Interviewer: The target is a FeoA-like domain-containing protein from Chloroflexota: MPKFTLDKMVPGESGRIIRVHGRGPVRRRLVDMGLTHGAVIEMVKTSPLGDPVEYRLRGYHLSLRKTEARTIEVELLNGSRPRREWQGHSQSVIPLGRCKTGQKVEIVRTRGGRGFNRRLRALDLRPGTVLWIIQNDFPGPLIISNSEGERLVLGKGMARHILVKPCRE

The starting design is a 71-residue minibinder: SSEEERRRRREVRELTREIVREIRRQIRRFLRLGGSASEQDFRDLLKIIRIYLNVIYNARVNGVRYRVPFQ

This is the structural model for those sequences.
Amino acid sequence: MPKFTLDKMVPGESGRIIRVHGRGPVRRRLVDMGLTHGAVIEMVKTSPLGDPVEYRLRGYHLSLRKTEARTIEVELLNGSRPRREWQGHSQSVIPLGRCKTGQKVEIVRTRGGRGFNRRLRALDLRPGTVLWIIQNDFPGPLIISNSEGERLVLGKGMARHILVKPCRE
Amino acid sequence: SSEEERRRRREVRELTREIVREIRRQIRRFLRLGGSASEQDFRDLLKIIRIYLNVIYNARVNGVRYRVPFQ
């Protein structure tokens, strides 16, 4: 299974640094900046050209190119600071795009405008819908199945706006 | 029945069209990296394309039904 690296995080996500791979002065510089085991880093935004990417590391901002970020192995933090205005309920609600292959989940809510939510409903992706995660390899689209065996191929951008909870069995 | 087979063929053609559109989008995203593109960026692109091609294969060979959302 490929490791999850910092360059795969999207805006608003936080991760805990596992290690910085590689050798030499680039690695030393990244470690000296505080990118060490256990440090928490947040993805803030991408520059207009897509590179470098801005991150927040405990009280300060730093910019990393994707080539640098991909050397940094991270573990995504479950429960990254959720938005307060969302109606609170289950503590286990996570974005669909972060579910693991083999999981059975139920959609709790979706976020987005009327047009986006209309598209989700047309795909039968509404609160209460039960889904199975067929494949969620990184990088790549998410593949899910409904109860009738029809599969959907979702981009991670769409999947991050679909919030789910685990189902029993 | 021949009606069922024609419907299935239409569904697979439509799926293929959507998958090709998405593959093109991924290739364009990669090309926009220009001189910043790395070996890993290329390998990631190939993994994504393989996933999409496997979707077409499973639909055609194994009869698995798929939808690919627009956008």

How does it sit?

Designer: The binder lays a strand alongside a target strand, with Arg65 and Arg67 making backbone hydrogen bonds to the target's Arg151 and Val153 between them. Its second helix covers the target's Pro139, Pro141 and Val153. All structures and outcomes here are computed, with no affinity measured.

Interviewer: That design is our template until something improves on it. What happens with S38Q and R67Y?

Designer: Binder Ser38, in a loop, has no lasting contact. Besides pairing strands, Arg67 touches target Leu123 and Glu150, hydrogen-bonds to the Ala122 backbone and forms a salt bridge with Asp124. Computed binding goes down. Gln38 stays free, while Tyr67 keeps only the pairing and Glu150. The binder shifts, and its Tyr66 loses a hydrogen bond to target Arg151. The lost arginine contacts may matter, though neither change is isolated.

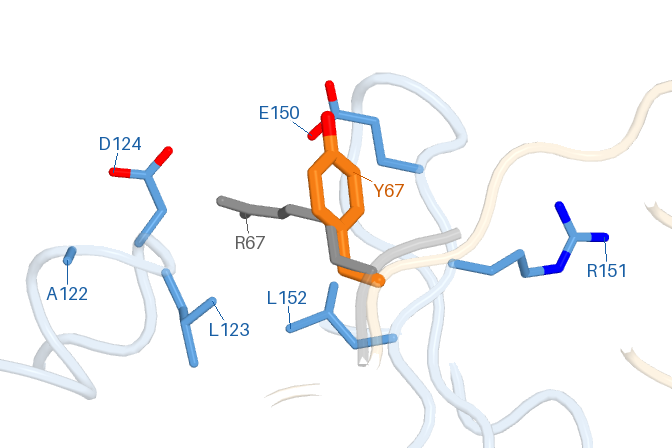
R67Y, with the old side chain gray, the new one orange, and target residues including Ala122, Leu123, Asp124 and Glu150 blue. Only one of the repeated predictions is pictured each time, with dashes for its possible hydrogen bonds; only those that persist from model to model count as bonds in the text.

Interviewer: What about D44E, Y66F and P69V?

Designer: On the second helix, Asp44 touches target Pro139. On the strand, Tyr66 lies against target Arg151 and Val153, hydrogen-bonding to the former, and Pro69 meets target Leu123. This candidate is predicted to bind worse. Glu44 keeps its contact. In a shifted pose, Val69 adds packing with target Leu154 and Met158 and backbone bonds to Val153 and Gly155, and Val64 reaches target Val10. But positions 66 and 67 lose their hydrogen bonds to target Arg151 and Ala122 respectively, which may outweigh those gains.

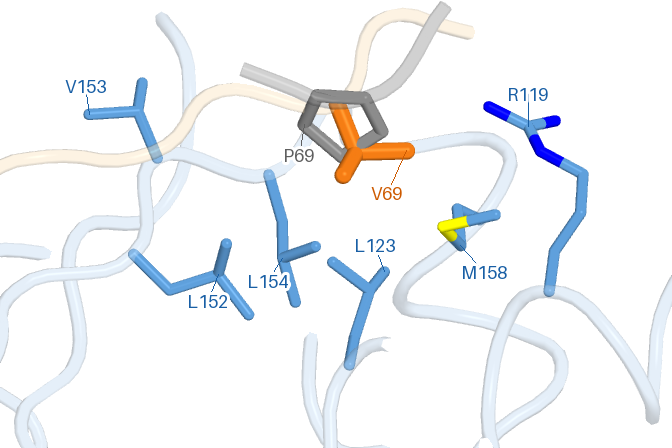
P69V near target Leu123, Val153, Leu154 and Met158.

Interviewer: And I51Y with R67L?

Designer: Ile51, on the second helix, rests on target Pro141, while Arg67 reaches target Asp124 and its neighbors. Computed binding falls sharply. The model cannot place the binder reliably, so there are no new contacts to read. Tyrosine may crowd the proline, and leucine lacks arginine's reach and charge.

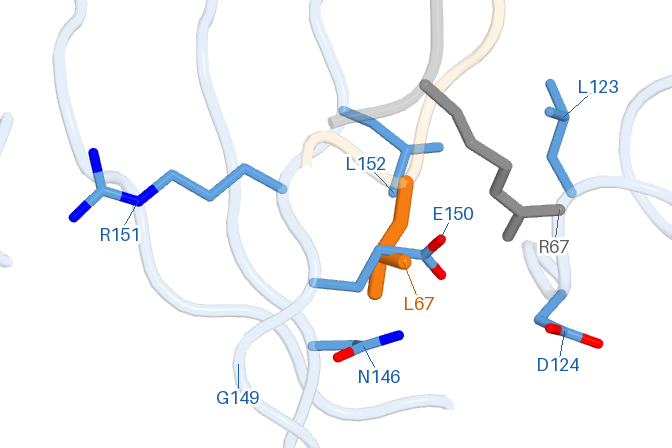
R67L overlaid on the template's pose, near target Leu123, Asp124 and Glu150.

Interviewer: How do Y52H and V68H fare?

Designer: The helix's Tyr52 touches target Pro141 and Val153, and the strand's Val68 also meets that valine. The pair is predicted to diminish binding greatly, leaving no trustworthy pose. Histidine may be too polar for this hydrophobic patch.

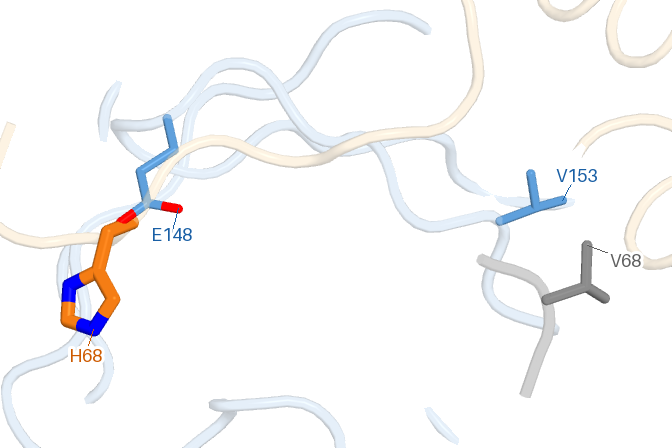
V68H overlaid on the template's pose, with target Glu148 and Val153.

Interviewer: What does Y66F do alone?

Designer: It removes the hydroxyl from the tyrosine that bonds to target Arg151 and leans on Val153. By the model, this candidate is less likely to bind. The ring still touches both residues, but the hydrogen bond disappears and the pose moves. As a single change, it suggests that the hydroxyl helps position the binder.

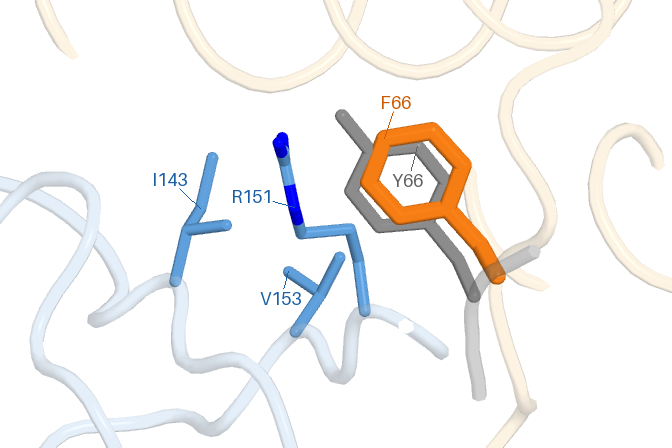
Y66F with target Ile143, Arg151 and Val153.

Interviewer: And R65E together with V68H?

Designer: Binder Arg65 pairs with target Arg151 and lies against Glu150; Val68 touches target Val153. Computed binding drops steeply, and the placement is uncertain. Glutamate could be repelled by target Glu150, but V68H also appears in an earlier large loss and could be responsible.

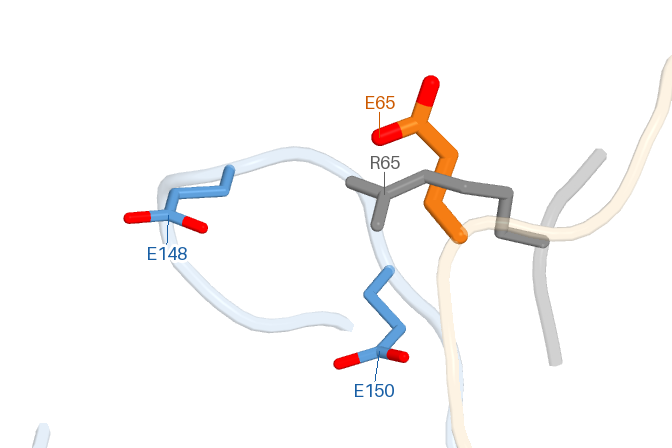
R65E overlaid on the template's pose, beside target Glu148 and Glu150.

Interviewer: What about V64F?

Designer: Val64, in the loop before the binder's strand, touches target Arg151. The change is predicted to boost binding, and this becomes the template. Phe64 meets the same arginine in a shifted pose. A flat aromatic ring plausibly offers it more surface and a favorable partner for its positive charge.

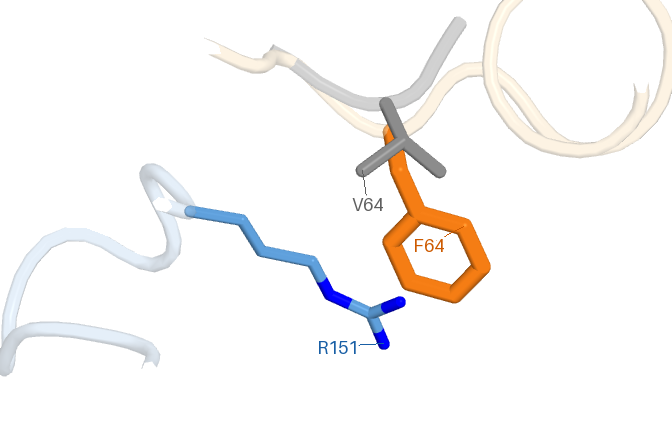
V64F beside target Arg151.

Interviewer: What comes of R65Q and R67F?

Designer: In this template, both arginines pair with the target strand. Arg67 touches target Leu123, Glu150 and Leu152, now without its salt bridge. The candidate is predicted to bind far worse and has no dependable pose. Both replacements could still make backbone bonds, so losing positive charge near target Glu150 is one possible cause.

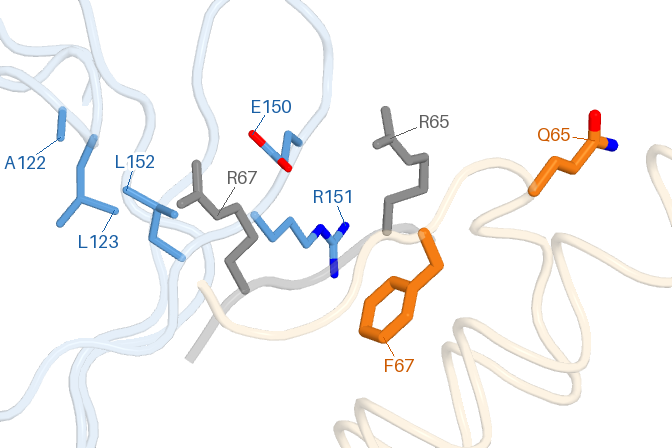
R67F and R65Q overlaid on the template's pose, near target Leu123, Glu150 and Arg151.

Interviewer: And Y52K, R67Y and V68F?

Designer: Tyr52 sits on target Pro141, Arg67 against target Leu123, Glu150 and Leu152, and Val68 on target Val153. Computed binding goes far down, with no clear arrangement. Lysine brings charge to a nonpolar contact, and two new rings might crowd the strand, but their effects cannot be separated.

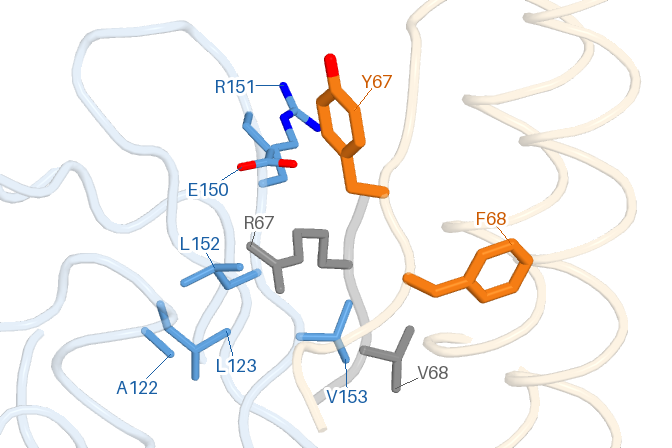
R67Y and V68F overlaid on the template's pose, near target Leu123, Glu150 and Val153.

Interviewer: How about I48W, I51F and R67D?

Designer: The two helix isoleucines cover target Pro139 and Pro141, and Arg67 lies beside target Glu150. The model finds this candidate much less likely to bind and cannot settle its position. Large rings may fit poorly over the prolines, while aspartate could repel the glutamate.

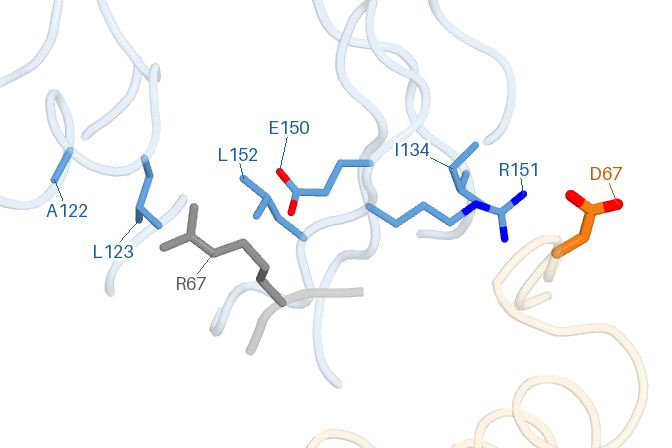
R67D overlaid on the template's pose, near target Leu123, Glu150 and Leu152.

Interviewer: What happens with I48N and F70Y?

Designer: Ile48 contacts target Pro139, and Phe70, in the binder's tail, contacts target Arg119 and Met158. Together the changes are predicted to diminish binding severely, and the new contacts are uncertain. Both add polarity, which may weaken nonpolar packing.

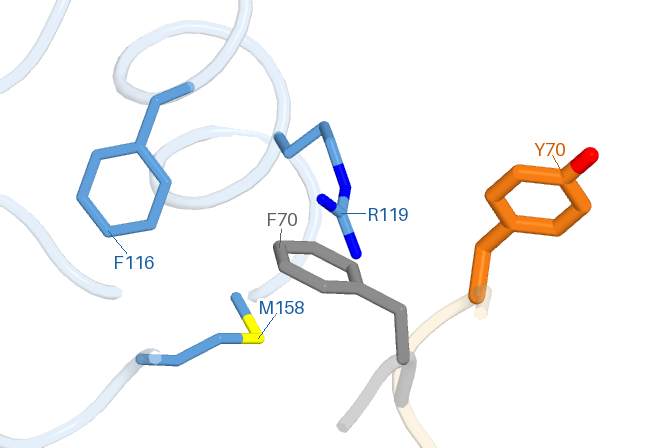
F70Y with target Phe116, Arg119 and Met158.

Interviewer: And D44N, R65K and P69L?

Designer: Asp44 touches target Pro139, Arg65 pairs with target Arg151, and Pro69 meets target Leu123 and Leu154. Computed binding goes up, so all three changes join Phe64 in the template. Each position keeps those contacts as the pose shifts. Lys65 adds target Glu150, and Leu69 adds target Met158 plus backbone bonds to Val153 and Gly155. Gln71 gains a backbone hydrogen bond with target Arg119, while Arg67 leaves target Leu152.

Proline has no backbone NH, so replacing it probably lets the strand pairing extend. Still, valine makes those same bonds in a losing candidate that carries Y66F, and nothing isolates leucine's contribution.

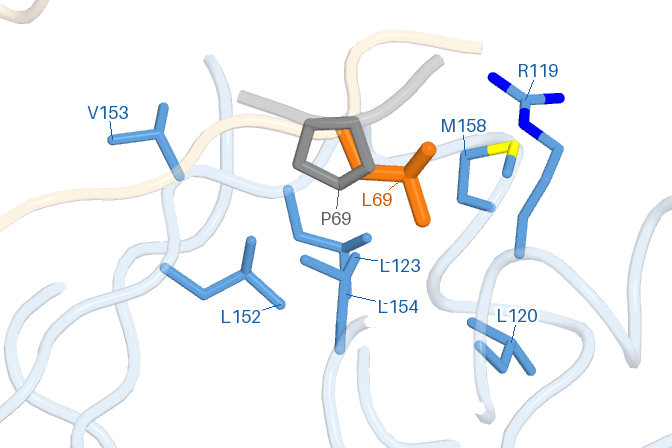
P69L near target Leu123, Val153, Leu154 and Met158.

Interviewer: What does V68I do?

Designer: Val68 rests against target Val153. With isoleucine there, the binder is predicted to bind worse. Ile68 only grazes target Leu152 and Val153, although Phe70 gains contact with the latter. The larger side chain apparently fits less well, even with similar chemistry.

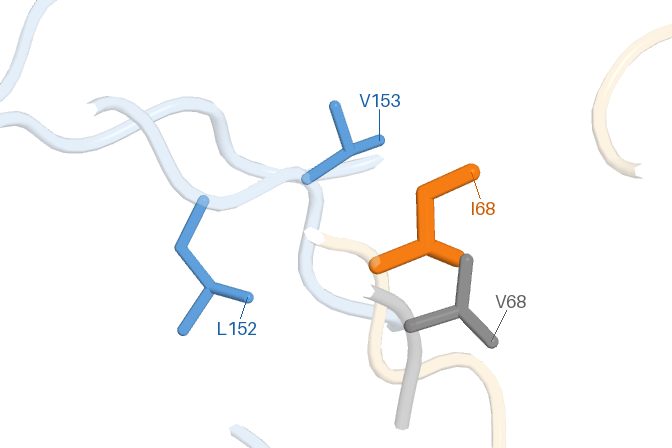
V68I beside target Leu152 and Val153.

Interviewer: How do K47E, I51Y and Q71E fare?

Designer: On the helix, Lys47 touches target Pro139 and Ile51 target Pro141; the terminal Gln71 bonds to target Arg119. Computed binding plunges, and no reliable pose emerges. Every candidate with a ring at 51 so far fares badly, hinting at limited room, but the added negative charge could also contribute.

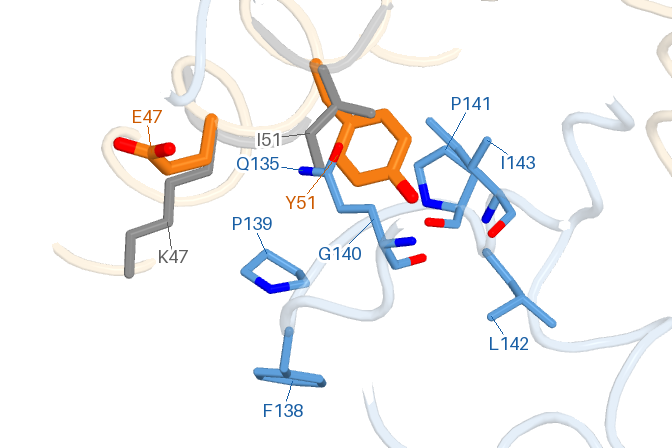
I51Y and K47E overlaid on the template's pose, near target Phe138, Pro139 and Pro141.

Interviewer: What about K65R and F70L?

Designer: Lys65 pairs with target Arg151 and touches Glu150, while Phe70 now only brushes target Val153, Gly155 and Met158. This candidate is more likely to bind, by the model, and becomes the template. The restored Arg65 keeps just the backbone bond. Leu70 settles against target Val153 as Val68 loses that contact. Leucine may suit the extended pairing better than a rigid ring, though either change could be responsible.

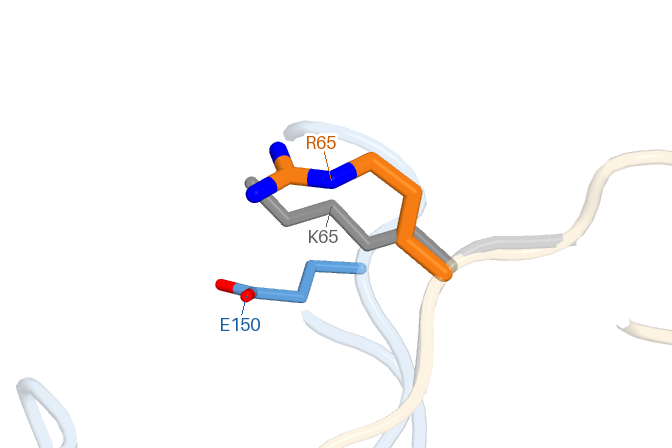
K65R beside target Glu150.

Interviewer: And K47Y, F64L and Y66R?

Designer: Lys47 meets target Pro139. Phe64 and Tyr66 both lie against target Arg151, and the tyrosine also hydrogen-bonds to it and touches target Val153. The candidate is predicted to bind much worse, without a credible pose. It removes both rings from that arginine and puts a like charge nearby, which is probably unfavorable.

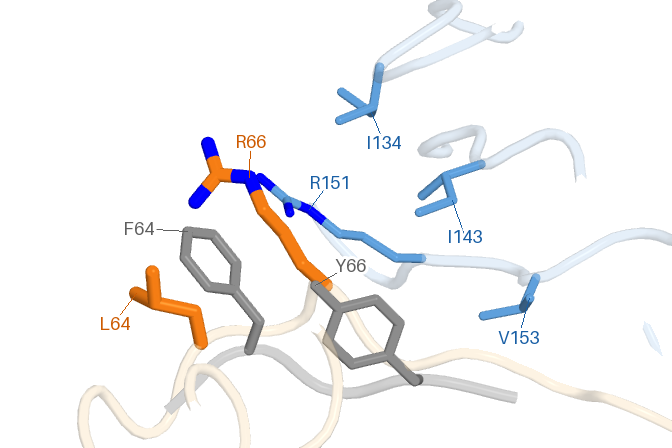
Y66R and F64L overlaid on the template's pose, near target Ile143, Arg151 and Val153.

Interviewer: What does R29E do?

Designer: Arg29, on the binder's first helix, has no consistent contact. Computed binding is about the same, so the template stays. Glu29 and Gln26 now touch target Pro48, Phe30 meets target Leu49, and Asp41 forms a salt bridge with the target's own Arg65. These contacts lie outside the main site, and why they bring no gain is unclear.

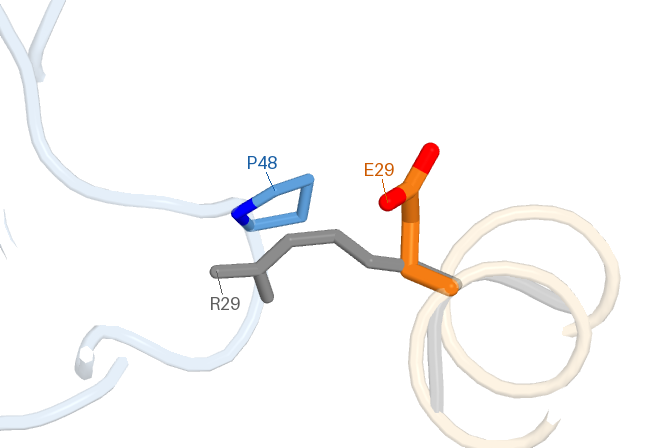
R29E beside target Pro48.

Interviewer: And N44E with Q71E?

Designer: Asn44 touches target Pro139, and Gln71 has its backbone bond with target Arg119. Computed binding holds roughly steady, and neither change is kept. Glu44 retains its contact, Glu71 only skims target Arg119 and Met158, and Val68 regains target Val153. Either both positions are tolerant or the effects cancel.

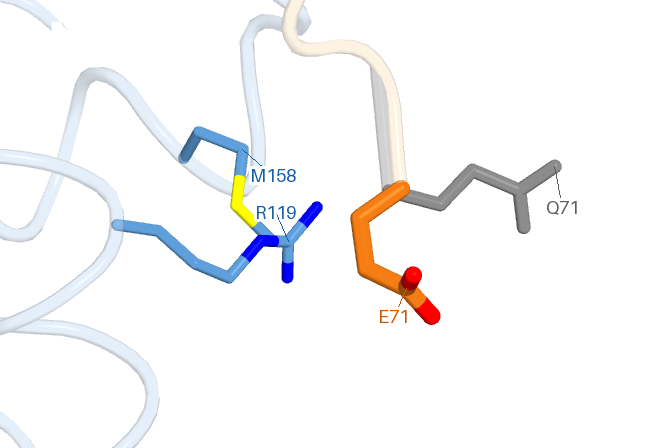
Q71E with target Arg119 and Met158.

Interviewer: Which design comes out best overall?

Designer: The template carrying D44N, V64F, P69L and F70L, with position 65 back to arginine. It is predicted to bind far better than the start, with a confidently modelled interface. Its sequence is: SSEEERRRRREVRELTREIVREIRRQIRRFLRLGGSASEQDFRNLLKIIRIYLNVIYNARVNGFRYRVLLQ

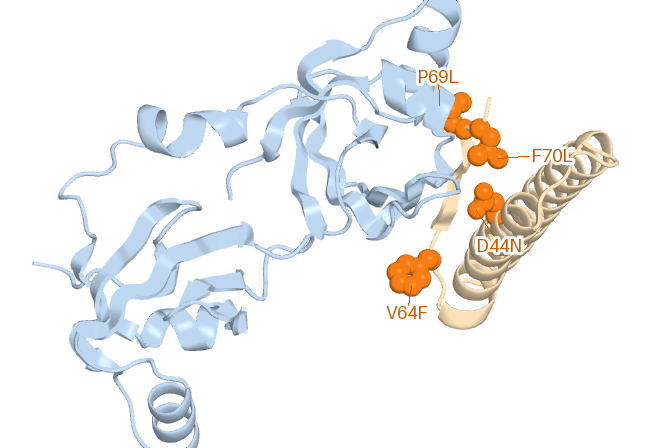
The final complex, with the target pale blue, the binder pale orange and side chains that differ from the start as orange spheres.

Interviewer: What does this target want from a binder?

Designer: The predictions favor a strand whose positions 65, 67 and 69 pair with the backbone of target Arg151, Val153 and Gly155. Around target Arg151, they favor an aromatic ring at 64 and tyrosine at 66, and at 68 they prefer valine to isoleucine. Single changes support those three side-chain choices.

The other preferences rest on combined changes. Leucine suits 69, against target Leu123 and Leu154, and 70, against target Val153. Positive side chains suit 65 and 67, near target Glu150, and every candidate replacing Arg67 is predicted to bind worse. On the helix, Ile48, Ile51, Tyr52 and Val55 give nonpolar cover to target Pro139, Pro141 and Val153, while position 44 seems more forgiving.

The predictions argue against proline at 69, acids at 65 or 67, bulky rings at 48 or 51, and polar replacements at 48, 52 or 68.